# Substitutions in a minibinder against a Rap1a domain protein

The target is a Rap1a immunity protein domain-containing protein from a gammaproteobacterium. Its site is largely helical, with exposed aromatic side chains among charged ones. All structures here are computed, and every change in binding is a prediction model's judgment of the interface, not a measurement.

Target sequence: MTSNYIHKQLIRHTLLSLWFLFVMANSANAADMAGRYLVSGVGKDSCRSFVDADGVGKSYYRTWLSGYITSHNYNSEETYSVVNKKTVDELEAWLRGYCFSNTTHTYEQAVKNLMRKLEYFKKKNFYDK

Starting 63-residue minibinder: QNYTEEQLRYMIFALKMDYSDEMEALAAQGAGDEEVDAEAAEARREFERKLSDLLRQLRKAQQ

Predicted complex (target, then binder):
């Protein structure tokens, strides 16, 4: 009499648990479970702050960029250098152009977009030309 | 809005880099493929439109 009810509840509980584990496994990438992450340092500054920075301020943004690129290379599969043959001056010029069009974006957003565009041209292996 | 000459020169640089990179990527995918060639032609038209607009603004900013 109650046996079919108990079996149905166990099956339902098991399926929900498996679905939950499947969802968690497939969503375990970067950031927190809601896709949020904290941006540190000058990366949280606006594009306006970046393009308005003076000589000392510019060095903070350049240093932050170098750290971001290093972390990107280490954490990205088959990536020795995402910037490959592009110079830091070329990267900064691109970032300035982006930021003049997007003054309310953050510097981290600009750099993240730069990484995305550079991905196809990355140097995958130390020995690649 | 009203960009300065300096701002426009950087915006043009970024646009040219984006176009150059996109053309290189499409060529690597297979020049001669109908879909790839059509995508390249569309990218060229968009680039020329955007560049023409920025150059017009630059000429105005230089007056």
């Amino acid at each position: 009499m109650t046996s079919n009810y108990i079996h149905k509840q166990l099956i339902r509980h098991t399926l929900l648990s498996l679905w939950f584990l499947f969802v968690m496994a497939n969503s375990a990438n970067a950031a927190d479970m809601a896709g949020r992450y904290l941006v540190s340092g000058v990366g949280k500054d606006s594009c306006r702050s970046f393009v308005d920075a003076d000589g000392v301020g510019k060095s903070y943004y350049r240093t932050w960029l170098s750290g971001y690129i290093t972390s990107h290379n280490y954490n990205s599969e088959e990536t020795y250098s995402v910037v490959n043959k592009k110079t830091v001056d070329e990267l900064e010029a691109w970032l300035r152009g982006y930021c003049f069009s997007n003054t309310t974006h953050t510097y981290e957003q600009a750099v993240k977009n730069l990484m995305r565009k550079l991905e196809y041209f990355k140097k995958k292996n130390f020995y690649d030309k | 809005q009203n960009y300065t000459e300096e701002q426009l020169r950087y915006m043009i640089f970024a646009l040219k880099m984006d176009y150059s990179d996109e053309m290189e990527a499409l060529a690597a995918q297979g020049a001669g493929d109908e879909e790839v060639d059509a995508e390249a032609a569309e990218a060229r038209r968009e680039f020329e439109r955007k560049l023409s607009d920025l150059l017009r603004q630059l000429r105005k900013a230089q007056q």

The binder lays its first helix along the site. The early turns meet target R96 and F100, the middle covers W94 near K86 and K117, and the far end reaches the loop residues Y120 and F121. Substitutions are always in the binder. Each variant is compared with the parent, the best design so far.

Variant 1 is A14L + A25R. Binder A14 rests against target W94 and G97, and A25 against Y120 and F121. Predicted affinity falls sharply, and the starting design remains the parent. The model finds no reliable binding pose. Leucine may be too bulky where the helices approach closely, or arginine may suit the aromatic loop poorly.

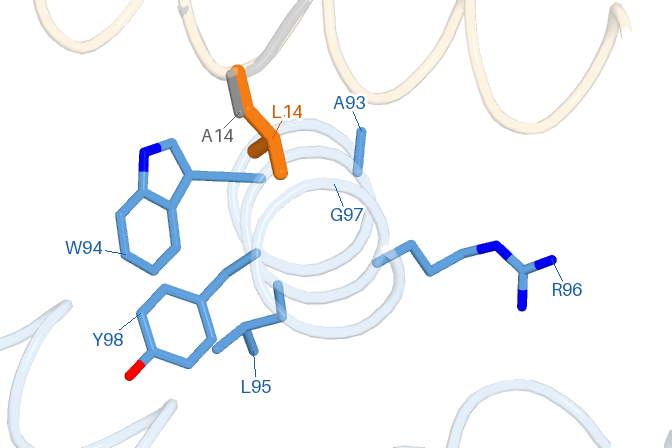
A14L on the parent's pose near target W94 and G97, with the old side chain gray, the new one orange and target residues blue. The close-ups each come from a single predicted structure, whose polar contacts are dashed; the text counts only contacts that most of the models share.

Variant 2 combines Y3T + E6Q + M17R + E24R. Binder Y3 grazes target F100 and S101, E6 forms a salt bridge with R96, M17 lies against K86, E90 and W94, and E24 touches F121. The variant ranks far worse and is dropped. Its placement is uncertain, but the chemistry suggests two problems: glutamine lacks the charge for the salt bridge, and arginine at 17 brings positive charge near target K86 and K117.

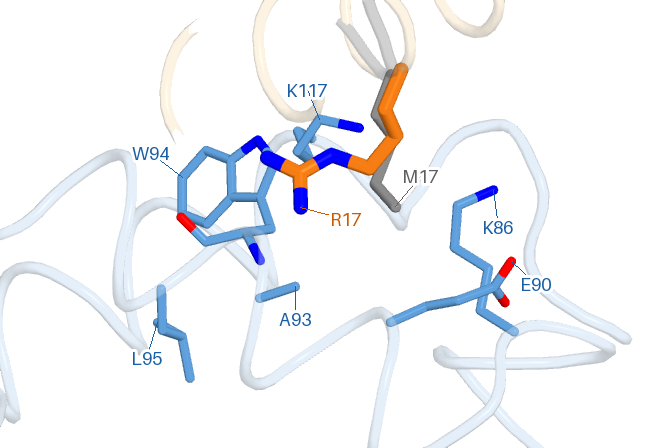
M17R on the parent's pose, near target K86, E90, W94 and K117.

Variant 3 pairs Q7E + A14G. Binder Q7 leans on target F100, while the methyl group of A14 meets W94 and G97. The modelled interface improves, making this the new parent. E7 still lies on F100, and G14 only brushes W94. These contacts do not explain the gain. Added negative charge might suit a site with several basic residues, but the substitutions are not separated here.

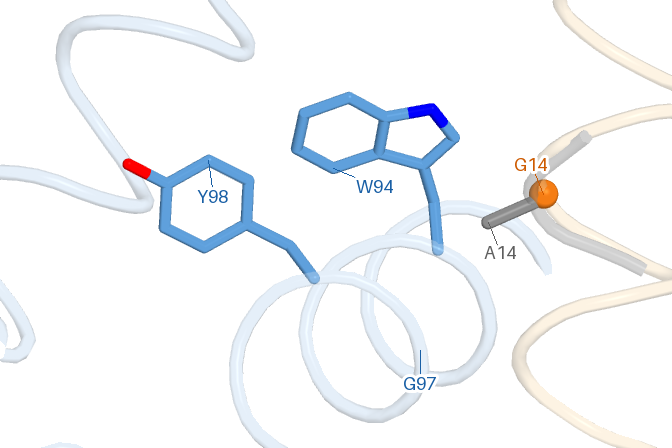
A14G beside target W94, G97 and Y98.

Variant 4 introduces M11R + M17D + R49E + R59K. Binder M11 covers target G97 and F100, and M17 contacts K86, E90 and W94. R49 and R59, on the second helix, make no lasting contact with the target. Computed binding goes down steeply, so the parent stays. No dependable pose emerges. Replacing both methionines with charged residues probably strips nonpolar cover from the target's rings, and aspartate may also be repelled by target E90.

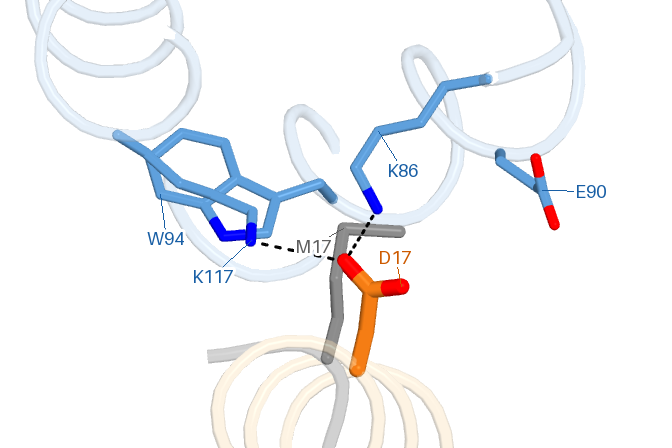
M17D among target K86, E90, W94 and K117.

Variant 5 makes the single substitution A25M, where the binder's alanine touches target Y120 and F121. Predicted affinity is higher, and M25 is carried forward. Methionine meets the same rings, while binder D18 loses some packing against K117. A longer, flexible nonpolar side chain can plausibly cover more of this aromatic surface than a methyl group can.

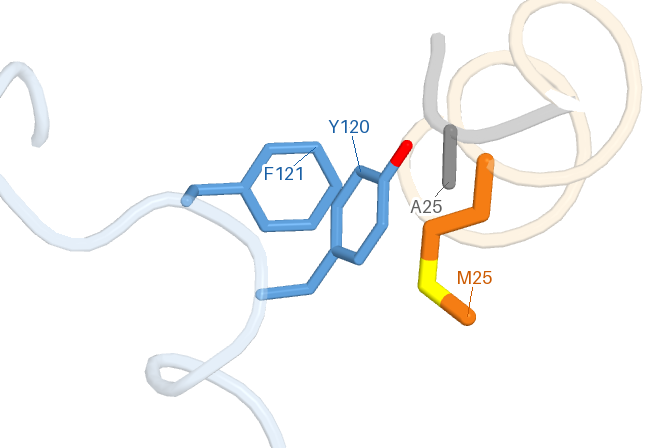
A25M next to target Y120 and F121.

Variant 6 is E7I + G14A + E24K + A28L. In the parent, E7 contacts target F100 and E24 contacts F121, while G14 and A28 just reach W94 and Y120, respectively. The modelled interface deteriorates markedly, and the set is discarded. I7 and K24 keep the old partners, A14 meets W94 and G97, and L28 settles on Y120. However, binder M11 loses G97 and M25 loses F121. Added bulk may shift the helix, so that new contacts come at the expense of existing ones.

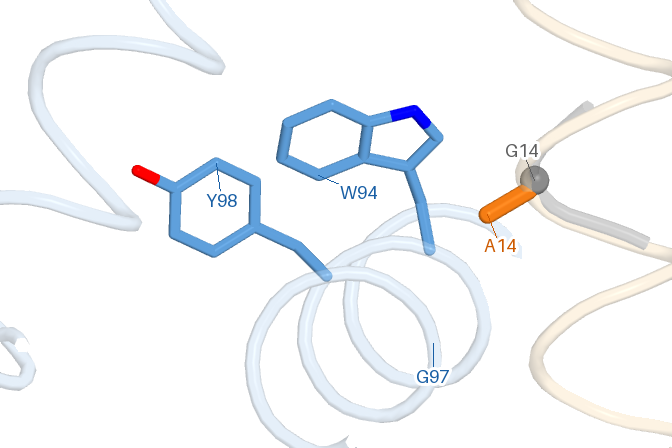
G14A with target W94, G97 and Y98.

Variant 7 brings together E7D + D18M + D21S + E24D. Binder E7 and E24 rest on target F100 and F121, respectively. D18 hydrogen-bonds to W94 and forms a salt bridge with K117, while D21 pairs with K86 and K117 and touches F121. Predicted affinity is much lower, leaving the parent unchanged. The model cannot settle on a pose. Neither methionine nor serine can form a salt bridge, so losing the aspartates is a likely cause, though the shorter side chains at 7 and 24 could contribute.

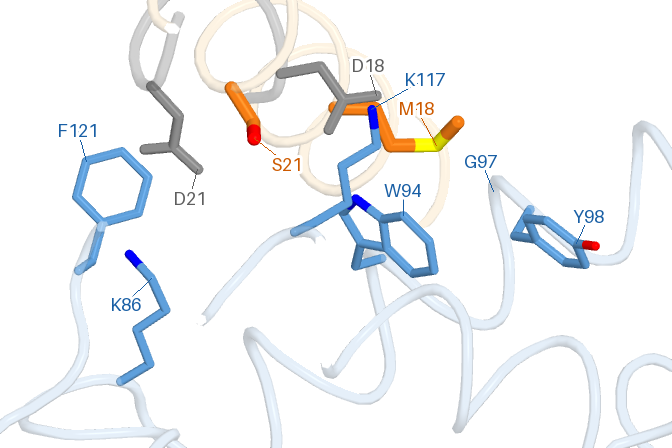
D21S and D18M near target K86, W94, K117 and F121.

Variant 8 tests G14A alone, at a binder glycine that only skims target W94. Computed binding is essentially unchanged, and the parent keeps glycine. Alanine regains its packing with W94 and G97 to no clear benefit, so either small residue seems acceptable. This makes Q7E the likelier source of the gain in variant 3, and G14A an unlikely sole cause of the loss in variant 6.

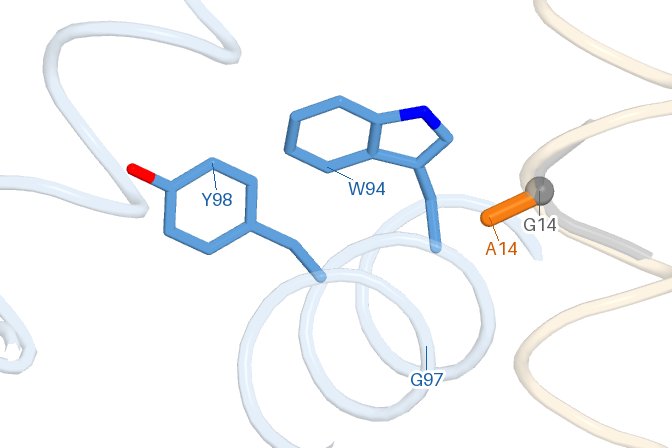
G14A facing target W94, G97 and Y98.

Variant 9 carries Y10W + D18K + D21P + M25R. Binder Y10 spans target A93, R96 and F100, both aspartates pair with K117, and M25 lies on Y120 and F121. It ranks far below the parent and is set aside. With no trustworthy pose, the cause can only be inferred. Lysine at 18 would face a like charge, proline tends to disrupt a helix, and the other substitutions disturb packing on either side.

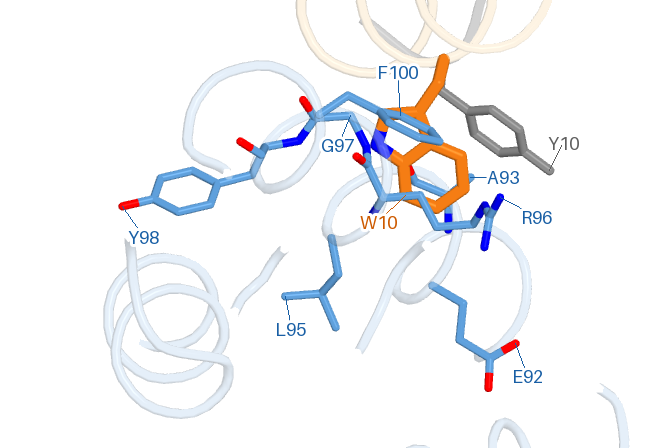
Y10W on the parent's pose, near target A93, R96 and F100.

Variant 10 consists of E7V + F13V + D18Q + D21Q. Binder E7 touches target F100, F13 lies across E90, A93 and W94, and D18 and D21 supply the salt bridges to K117. Predicted affinity drops a long way, and the parent is retained. The binder's position is again unresolved. Glutamine can hydrogen-bond but offers the lysine no countercharge, and valine is much smaller than the ring it replaces at 13. Either could matter.

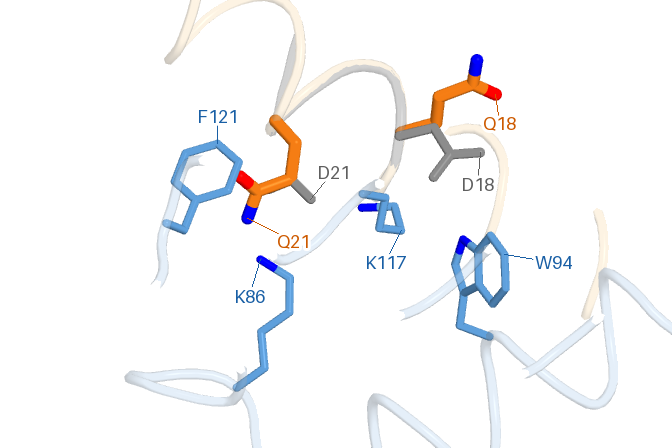
D21Q and D18Q on the parent's pose, near target K86, W94, K117 and F121.

Variant 11 is M11I + G14A + M17W + E22K. Binder M11 contacts target G97, F100 and S101, G14 grazes W94, and M17 meets K86, E90 and W94. E22 has no consistent target partner. Computed binding goes up, and all of these substitutions pass into the new parent. W17 keeps the methionine's partners and adds K117, I11 retains only F100, A14 rests on W94, and K22 stays out of contact. Binder F13 loses E90, and D21 loses its salt bridge with K86. The broad indole ring, lying against W94 and the lysines, is a plausible contributor, although its effect is not isolated.

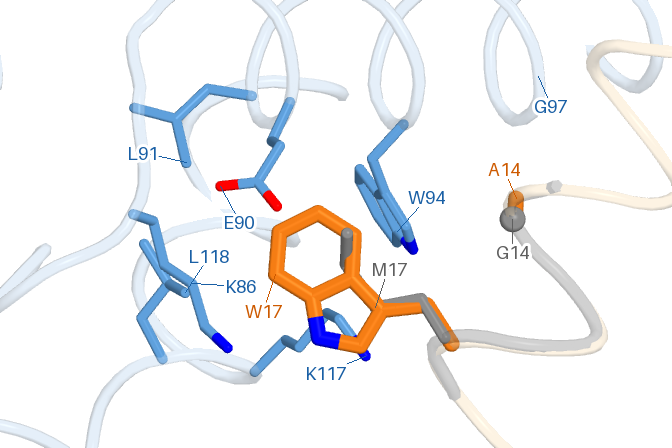
M17W and G14A among target K86, E90, W94, G97 and K117.

Variant 12 applies E7Y + I11S + E24F + M25E. Binder E7 and I11 both contact target F100, E24 touches F121, and M25 covers Y120 and F121. The result ranks much worse and is not kept. No convincing pose is found. Serine and glutamate remove nonpolar packing at opposite ends of the interface, and the new aromatic side chains may fit too poorly to compensate.

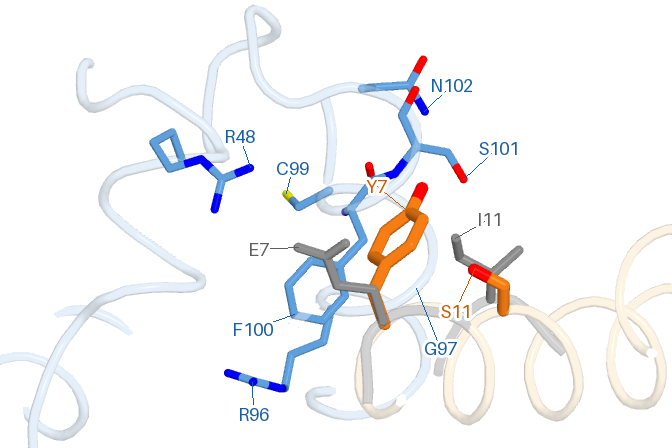
E7Y and I11S on the parent's pose, near target R48, R96, F100 and S101.

Variant 13 changes only W17Q. The binder's tryptophan lies against target K86, E90, W94 and K117. Predicted affinity falls, so W17 stays. Glutamine makes only glancing contact with K86, W94 and K117. This single substitution supports the idea that position 17 benefits from a large, mostly nonpolar surface, though it does not compare tryptophan with the original methionine.

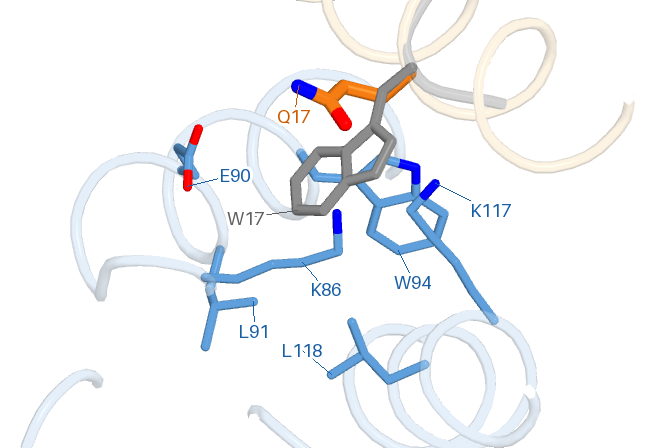
W17Q near target K86, E90, W94 and K117.

Variant 14 couples Y10Q + F13W. Binder Y10 reaches target A93, R96 and F100, and F13 sits on A93 and W94. The modelled interface deteriorates badly, and the parent stands. Q10 holds on to F100 alone, while W13 keeps the old partners and adds E90. Losing the tyrosine ring across the target helix is the more visible explanation, but crowding by tryptophan cannot be excluded.

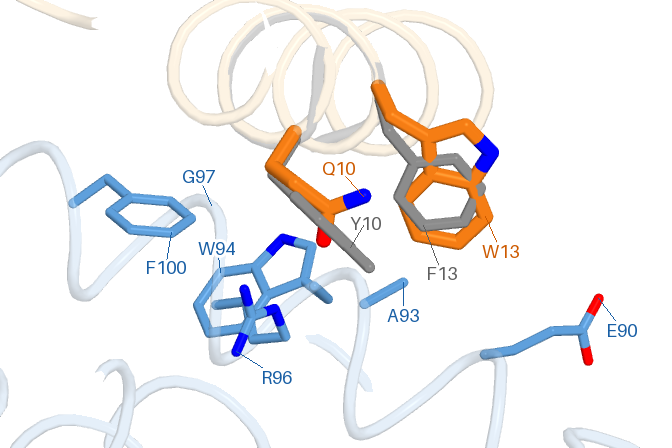
Y10Q and F13W along target E90, A93, W94, R96 and F100.

Variant 15 is I11M + A14P + W17S + A31E. Binder I11 touches target F100, A14 touches W94, and W17 contacts K86, E90, W94 and K117. A31, in a loop, has no stable target contact. Computed binding goes down substantially, and the variant is rejected. M11 adds S101, P14 adds G97, and E31 still has no partner. S17 hydrogen-bonds to K117, including through backbone, and binder E7 gains a salt bridge with R48. Meanwhile, binder E6 loses its bridge to R96 and Y10 loses A93. The new polar contacts apparently cannot offset these losses, the missing indole and a proline that may distort the helix.

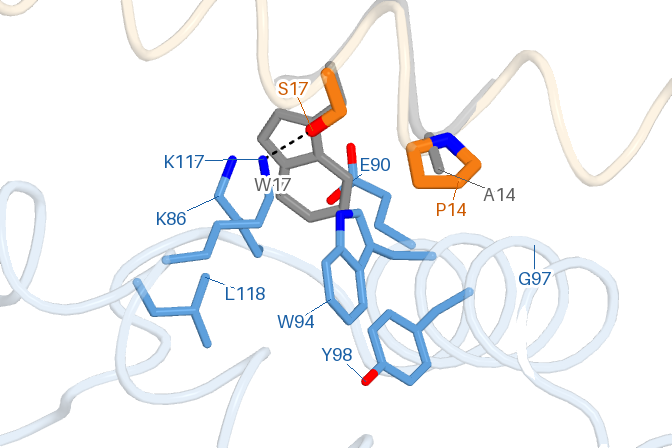
W17S and A14P near target K86, E90, W94, G97 and K117.

Variant 16 makes the lone substitution E24K, where the binder's glutamate rests on target F121. Predicted affinity holds about level, and the parent keeps E24. Lysine touches the same ring, suggesting that the contact depends on the side chain's hydrocarbon stem more than on its charge. With G14A also neutral alone, E7I and A28L become the likelier culprits in variant 6.

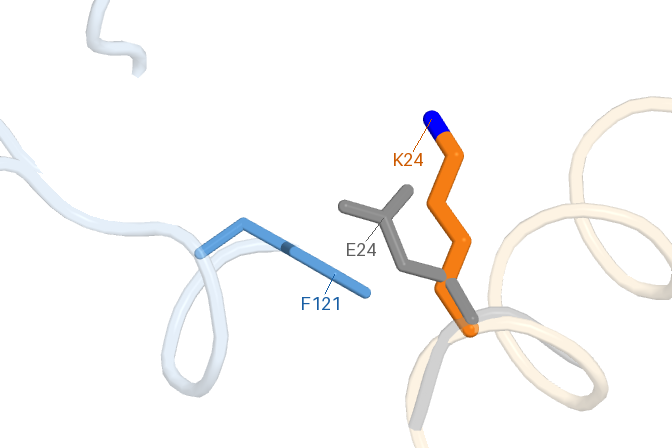
E24K beside target F121.

The best design overall is variant 11, which ranks far better than the start and has a confidently predicted interface. It carries Q7E + M11I + M17W + E22K + A25M, with position 14 back at alanine.

Final sequence: QNYTEEELRYIIFALKWDYSDKMEMLAAQGAGDEEVDAEAAEARREFERKLSDLLRQLRKAQQ

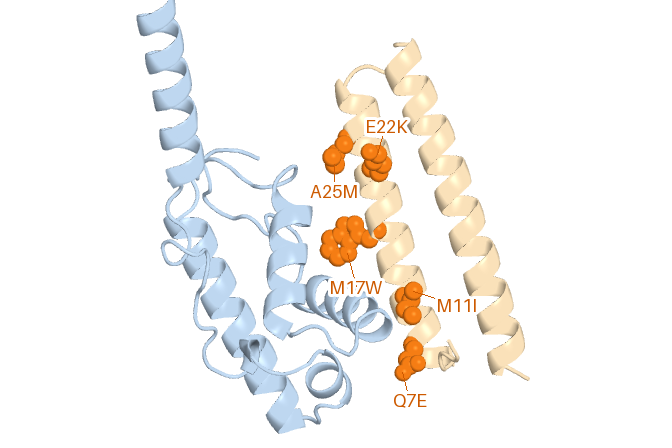
The final complex, with the target pale blue, the binder pale orange and side chains that differ from the start as orange spheres.

For this target, the predictions favor a helix that covers the exposed aromatic residues and pairs acids with the basic ones. The clearest preferences, from single substitutions, are tryptophan over glutamine at binder position 17, against target W94 and its neighbors, and methionine over alanine at 25, against Y120 and F121. Position 14 accepts glycine or alanine, and 24 accepts glutamate or lysine.

Combined substitutions give less certain support for aromatic rings at binder positions 10 and 13, a nonpolar side chain at 11 and glutamate at 7, along the target helix bearing A93 and F100. They also favor keeping binder E6 opposite target R96, and D18 and D21 opposite K117. The modelled results argue against removing those acids, putting charges at 11, 17 or 25, adding bulk at 14, or placing proline in the binding helix.